Q: A phenylalanine just past a glycine-rich loop marks this site on an FeS cluster biogenesis domain-containing protein from Alphaproteobacteria.

The target is: MDKNIEITSNAQAHIAQVLKIDKARYFRITVLGGGCAGFQYKFDFDNSRNKDDIIIKSEKIEVIIDEISLNLIKGSKIDYVNELIGSSFKITNPQASSSCGCGTSFSI

The starting nanobody is: QLQLVESGGGLVQAGGSLRLSCTASGSTWLMGWFRQGPGKEREFVAVIMVISGAMVYVDSVKGRFTISRDNAKNTLYLQMNSLKSEDTAVYYCAAREESYSNVLYWGKGTRVTVSS

Folding the sequences together gives this model.
């Protein structure tokens, strides 16, 4: 059981709620190119897996991620925060040397 | 369908060097190397962002392996120096065709055997 990413209880609860409402099975994490720091996080709610997706099971949810994306975010903590101006995912990635765009973009 | 073809594997003595190549049939934005040793799970080796040139390596190969890319030839390289018996594995090329794709394409692999 390789748990190289942490998804907080707050994040898991939010994700589980969205999965139920959308009738989706998986929370997908993808690292994309671009953004102000060269990499971006993308989150999706999917019913299906790609052939080579890695499945990470946590207490409340199942996460799917491609193997390259997993290695780019290994060691990260994903939280969900509620603030007066809005709610959002907050990602702390120990591999990131910088970040911008409210933490949605990072460099290594 | 993106096709990836690896080459350059072979038998080499410990301390030696090999250079692996992987040619992609189409445009890629992210390319990398993975390996699977005997009786082990596949492990990450290195990745390069095609446009920015940003590179990430697993700690066990830092200083010994160099990932690089020839954009004109759409070819990925892995220069492996100071090879150890622990580097014995089938080496796989992996790529994503576009920056918004979550689909990872794999080559069939090239075998590297490091003898003592």
């Amino acid at each position: 059981m390789d748990k190289n990413i942490e998804i907080t209880s707050n994040a898991q609860a939010h994700i589980a709620q969205v999965l139920k409402i959308d009738k989706a099975r998986y929370f997908r994490i993808t690292v994309l190119g671009g953004g102000c720091a060269g990499f971006q996080y993308k989150f999706d709610f999917d019913n299906s897996r790609n052939k080579d997706d890695i499945i990470i099971k946590s207490e409340k949810i199942e996460v799917i991620i491609d193997e390259i994306s997993l290695n780019l975010i290994k060691g990260s903590k994903i939280d969900y925060v509620n603030e007066l101006i809005g709610s959002s995912f907050k990602i702390t990635n120990p591999q990131a040397s910088s970040s911008c765009g409210c933490g949605t973009s990072f460099s290594i | 369908q993106l096709q990836l073809v690896e080459s350059g594997g072979g038998l080499v003595q410990a301390g030696g060097s090999l250079r692996l190549s992987c040619t992609a049939s189409g445009s890629t934005w992210l390319m990398g190397w993975f390996r699977q040793g005997p009786g082990k799970e596949r492990e990450f080796v290195a990745v390069i962002m095609v446009i920015s040139g940003a590179m990430v390596y697993v700690d066990s190969v830092k200083g010994r392996f160099t990932i690089s890319r020839d954009n004109a030839k759409n070819t990925l390289y892995l220069q492996m120096n100071s090879l150890k018996s622990e580097d014995t594995a089938v080496y796989y090329c992996a790529a994503r065709e576009e920056s918004y794709s979550n689909v990872l394409y794999w080559g069939k692999g090239t075998r590297v055997t490091v003898s003592s």

How do they meet?

A: The structures are computed, and every effect described rests on a prediction model's interface score rather than a measurement. That phenylalanine is target F39. The nanobody covers it, the loop at target G33, and a helix carrying target E67, I68 and L72. Numbering is sequential along each chain, not an antibody scheme, and residues are the nanobody's unless marked as the target's.

Q: What happens with N102D and V103I?

A: N102 rests on target R28 and hydrogen-bonds to target N50, which V103 grazes. The design underperforms in silico, so the start remains the current lead. It cannot be placed reliably on the target, leaving no contacts to explain the loss.

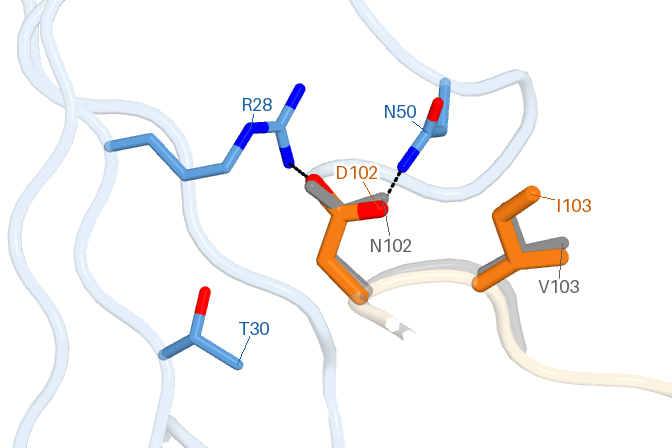
N102D and V103I near target R28, T30 and N50, with old side chains gray, new ones orange and target residues blue. Only one of the repeated predictions is pictured each time, with dashes for its possible hydrogen bonds; the discussion ignores those that don't recur across predictions.

Q: And M49G with V103R?

A: M49 lies against target G33 and F39, while V103 only skims target N50. This pair is predicted to bind better and becomes the current lead. G49 hardly reaches the target, but L30 now meets target G33 and F39, and R103 settles against target N50. Either the freed space or arginine's longer reach could be responsible.

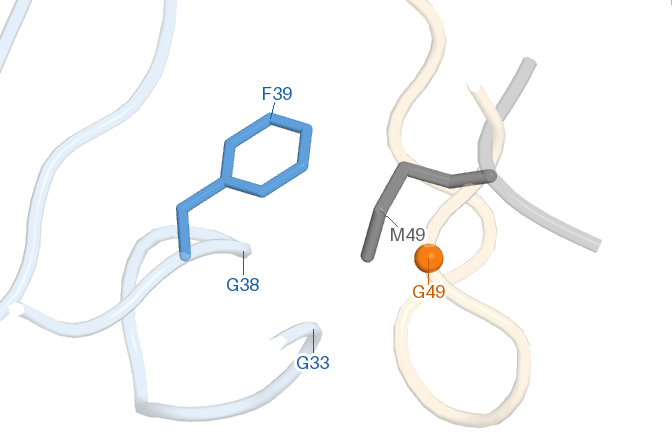
M49G beside target G33, G38 and F39.

Q: What about G49E and I51S?

A: G49 brushes target G33 and F39, and I51 brushes the same glycine. The result is a predicted gain, and both substitutions carry forward. E49 and W29 now lean on target F39, while S51 has no lasting contact. Glutamate's methylene groups may suit the aromatic ring, though serine's share cannot be separated.

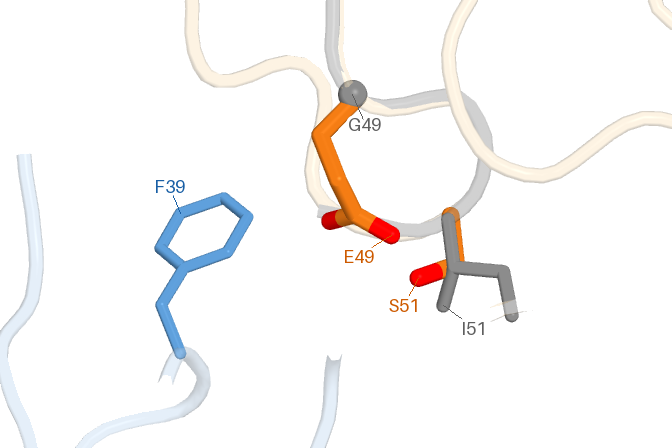
G49E and I51S near target F39, with the old binder laid onto the new pose.

Q: How does W29Q fare?

A: W29 covers target L32, G33 and F39. Glutamine outperforms it in silico, making this the current lead. Q29 stays against target L32 and hydrogen-bonds to the target G33 backbone, while E49 gains a bond to the target G34 backbone. Glycines leave their backbone accessible, so polar partners plausibly suit this loop better than a bulky ring.

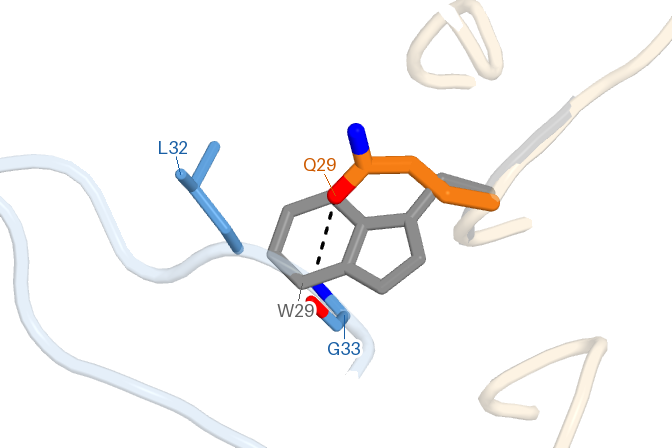
W29Q near target L32 and G33, with the old binder laid onto the new pose.

Q: What do Y100D and N102D do?

A: Y100 touches and hydrogen-bonds to target K42, and N102 engages target R28 and N50. The prediction is essentially unchanged, so the current lead stays. D100 loses steady contact. D102 forms a salt bridge with target K42 but sits near target D44 and D46, so attraction and repulsion may cancel.

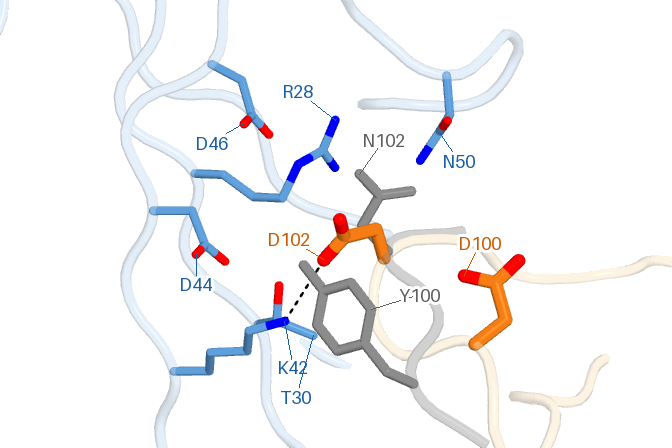
Y100D and N102D among target R28, K42, D44, D46 and N50.

Q: And A54S with L104Y?

A: A54 touches target F39, and L104 lies across target D66, E67 and I68. This design is far inferior by the score. S54 scarcely reaches the ring, Y104 hydrogen-bonds to the target D52 backbone, and V47 loses target I68. Disturbed nonpolar packing probably outweighs the new bond, though either substitution could be at fault.

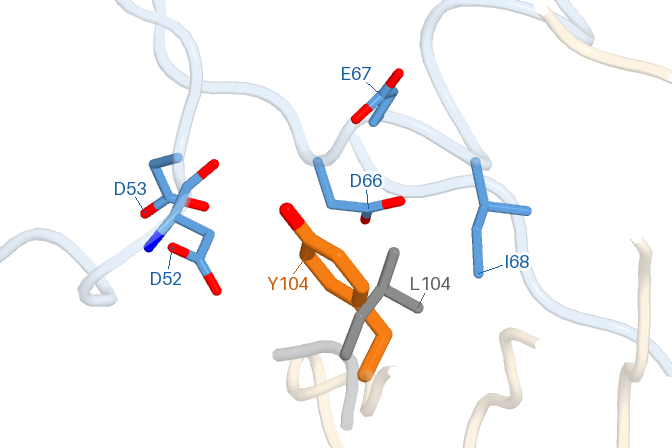
L104Y near target D52, D66, E67 and I68.

Q: What comes of E49H and Y100S?

A: E49 contacts target G33 and F39 and bonds to the target G34 backbone; Y100 holds target K42. The pair is predicted to weaken binding. H49 retains only target G33, S100 has no stable partner, and Q29 loses its backbone bond. A looser hold on the loop is a likely contributor.

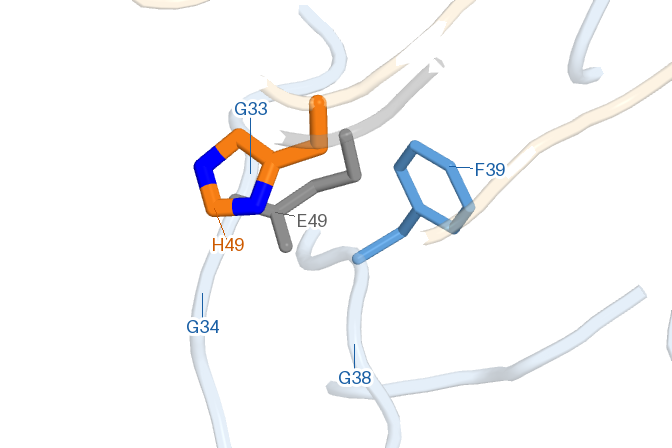
E49H beside target G33, G34, G38 and F39.

Q: How about E49S with N102T?

A: E49 spans the target's loop and F39, while N102 meets target R28 and N50. The design ties with the current lead in silico and is not kept. S49 preserves the bond to target G34, and T102 reproduces asparagine's contacts. That suggests hydrogen bonding matters more than charge at position 49.

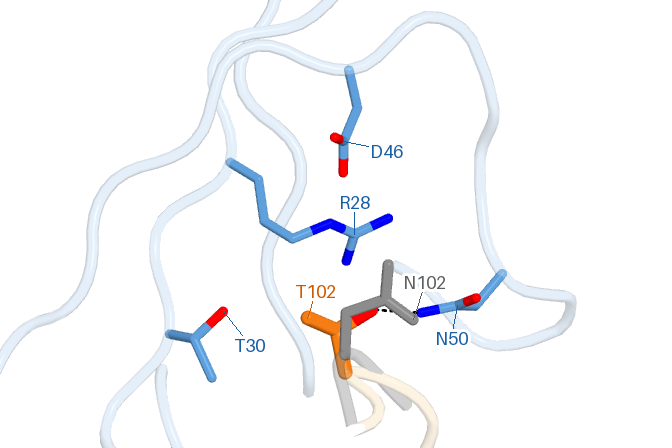
N102T near target R28, T30, D46 and N50.

Q: What follows from L30I and R96L?

A: L30 rests on target G33 and F39. R96 forms a salt bridge with target D66 and hydrogen-bonds to target S69 and the target V31 backbone. There is a predicted loss. I30 touches target F39 and I68, L96 merely lies against target D66 and I68, and N102 loses its bonds to target N50. Leucine's inability to replace arginine's polar network is a plausible cause, though not an isolated one.

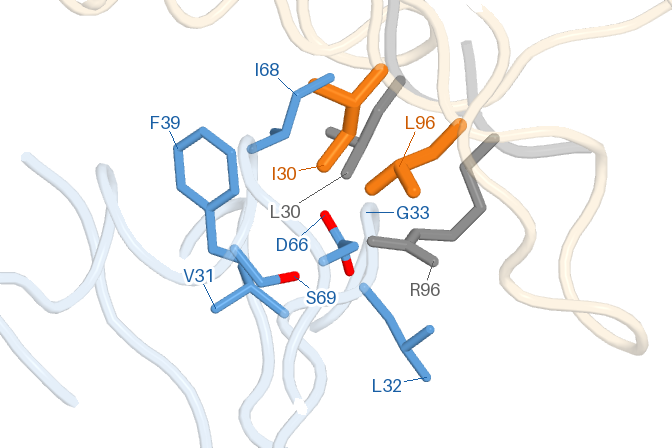
L30I and R96L among target V31, G33, F39, D66, I68 and S69.

Q: And V47F with A54V?

A: V47 sits against target I68, and A54 against target F39. This design is predicted to bind far worse. F47 reaches target F39, I68 and L72, and V54 stays on the ring, but E49 loses its loop bond and V56 loses target L72. The added bulk seems to displace its neighbours.

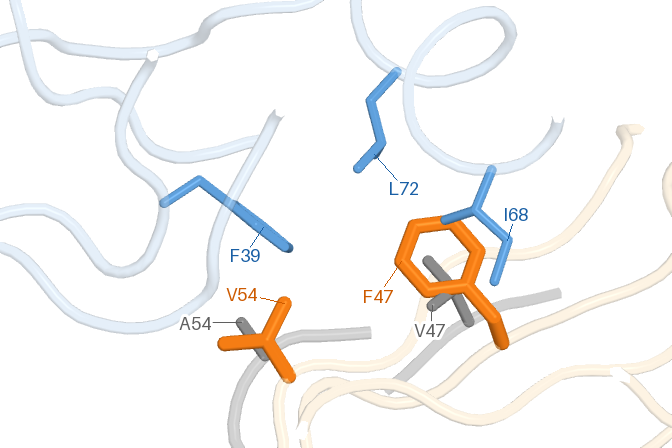
V47F and A54V beside target F39, I68 and L72.

Q: What does V56Y do?

A: V56 nestles among target F39, L72 and I108. Tyrosine underperforms in silico. It keeps the latter two contacts and adds a hydrogen bond to target Q95, but gives up target F39. A compact side chain apparently fits this hydrophobic patch better.

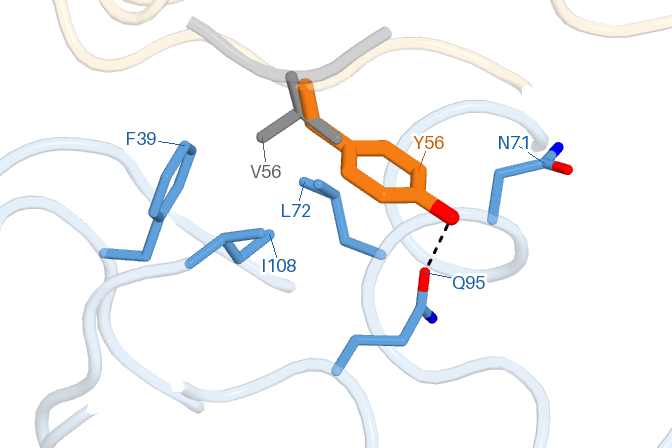
V56Y among target F39, L72, Q95 and I108.

Q: What about S51Y and R103S?

A: S51 grazes target G34, and R103 leans on target N50. Predicted binding is about the same, and neither substitution is kept. Y51 lies along target G33 and G34, and S103 still touches target N50, though N102 loses a hydrogen bond there. Both positions may be tolerant, or the effects may offset.

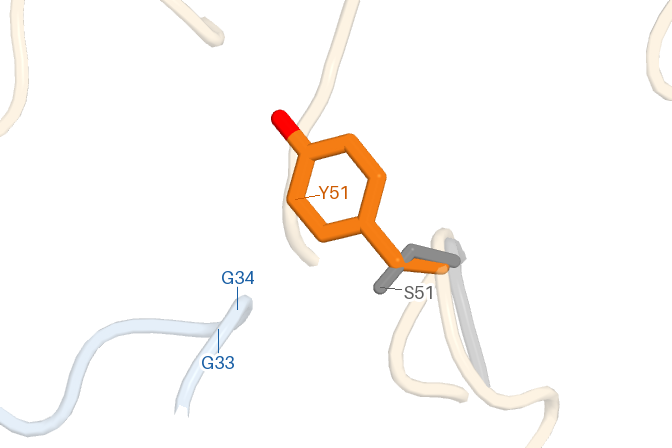
S51Y beside target G33 and G34.

Q: How do V56W and L104N fare?

A: V56 contacts target F39, L72 and I108; L104 contacts target D66, E67 and I68. The predicted loss is large. Like tyrosine, W56 trades target F39 for target Q95. N104 hydrogen-bonds to target D66 but leaves target E67, and V47 loses target I68. Again, new polar bonds seem a poor exchange for snug packing.

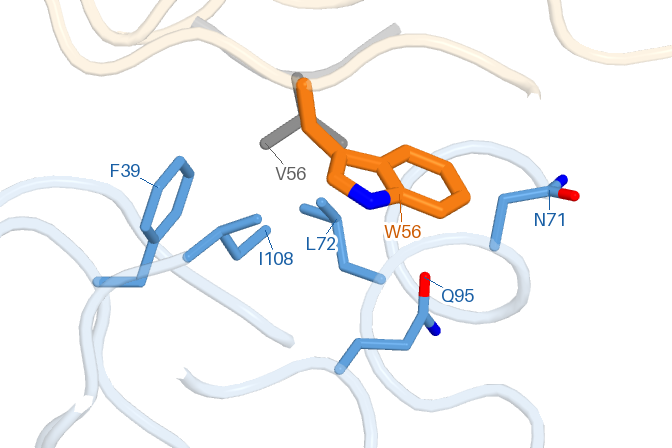
V56W among target F39, L72, Q95 and I108.

Q: And R96K with N102S?

A: R96 links target V31, D66 and S69, while N102 engages target R28 and N50. The score barely moves, leaving the current lead in place. K96 makes the same salt bridge and hydrogen bonds as arginine, and S102 bonds to both of asparagine's partners. A long, positive side chain appears sufficient at 96.

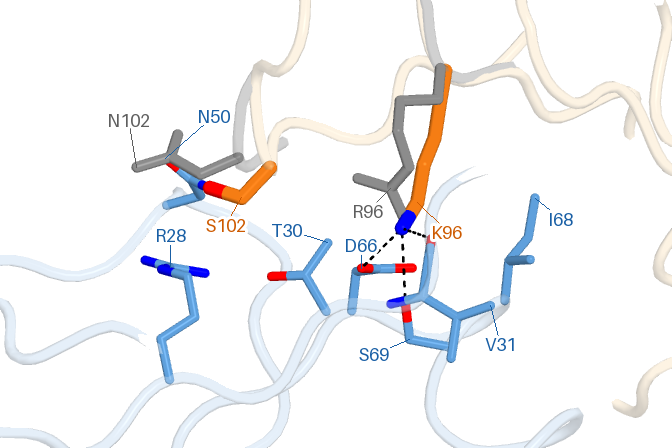
R96K and N102S near target R28, V31, N50, D66 and S69.

Q: What happens with A54W?

A: A54 touches only target F39. Tryptophan is inferior by the score, although it spreads over target G38, F39 and S107. The contacts do not explain this loss.

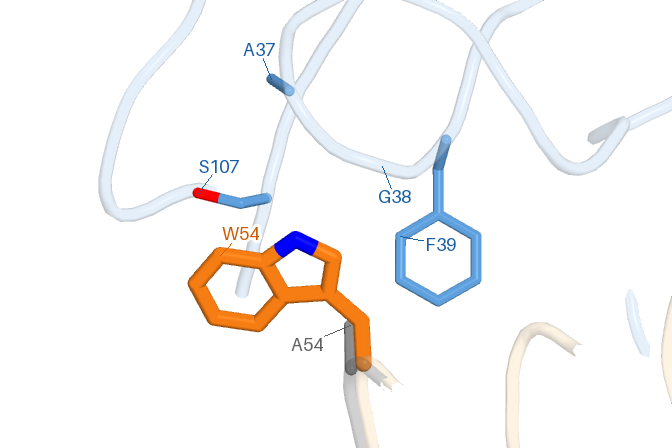
A54W near target G38, F39 and S107.

Q: How about E49I with Y100P?

A: E49 touches target G33 and F39 and bonds to target G34; Y100 bonds to target K42. The design is predicted to bind worse. I49 keeps the packing, but its side chain cannot hydrogen-bond. P100 has no steady contact, and L30 and A54 lose target F39. The missing loop bond may matter, as may proline's constraint on the backbone.

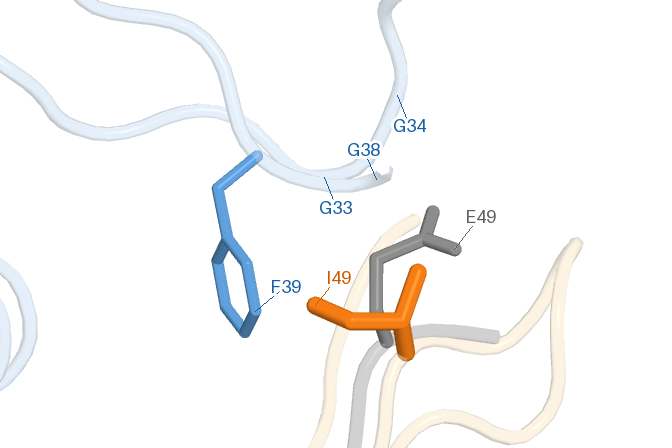
E49I beside target G33, G34, G38 and F39.

Q: Which design ranks best overall?

A: The one carrying W29Q, M49E, I51S and V103R relative to the start. It is predicted to bind far better than the start, with a confidently modelled interface.

Its sequence is: QLQLVESGGGLVQAGGSLRLSCTASGSTQLMGWFRQGPGKEREFVAVIEVSSGAMVYVDSVKGRFTISRDNAKNTLYLQMNSLKSEDTAVYYCAAREESYSNRLYWGKGTRVTVSS

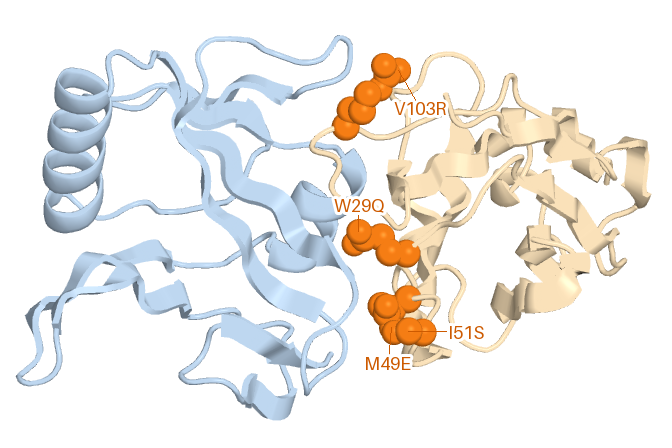
The final complex, with the target pale blue, the binder pale orange and side chains that differ from the start as orange spheres.

Q: What does this target want from a binder?

A: The predictions favor hydrogen-bonding partners for the target's glycine-rich loop: glutamine at 29, the only gain traced to a single substitution, and glutamate or serine at 49. Around target F39, I68 and L72, they favor modest aliphatic side chains, namely L30, V47, A54, V56 and L104. Target D66 is best met by arginine or lysine at 96, and target R28 and N50 by a small polar residue at 102. F34, R42, F44 and W106 also contact the target's helix, but no design varies them.

The predictions disfavor large aromatics at 54 and 56. Paired substitutions also argue, less directly, against enlarging 47, replacing leucine at 104, removing the charge at 96 or giving up the loop bond at 49. Extra contacts alone do not make a better design here, especially when they cost existing packing or backbone hydrogen bonds.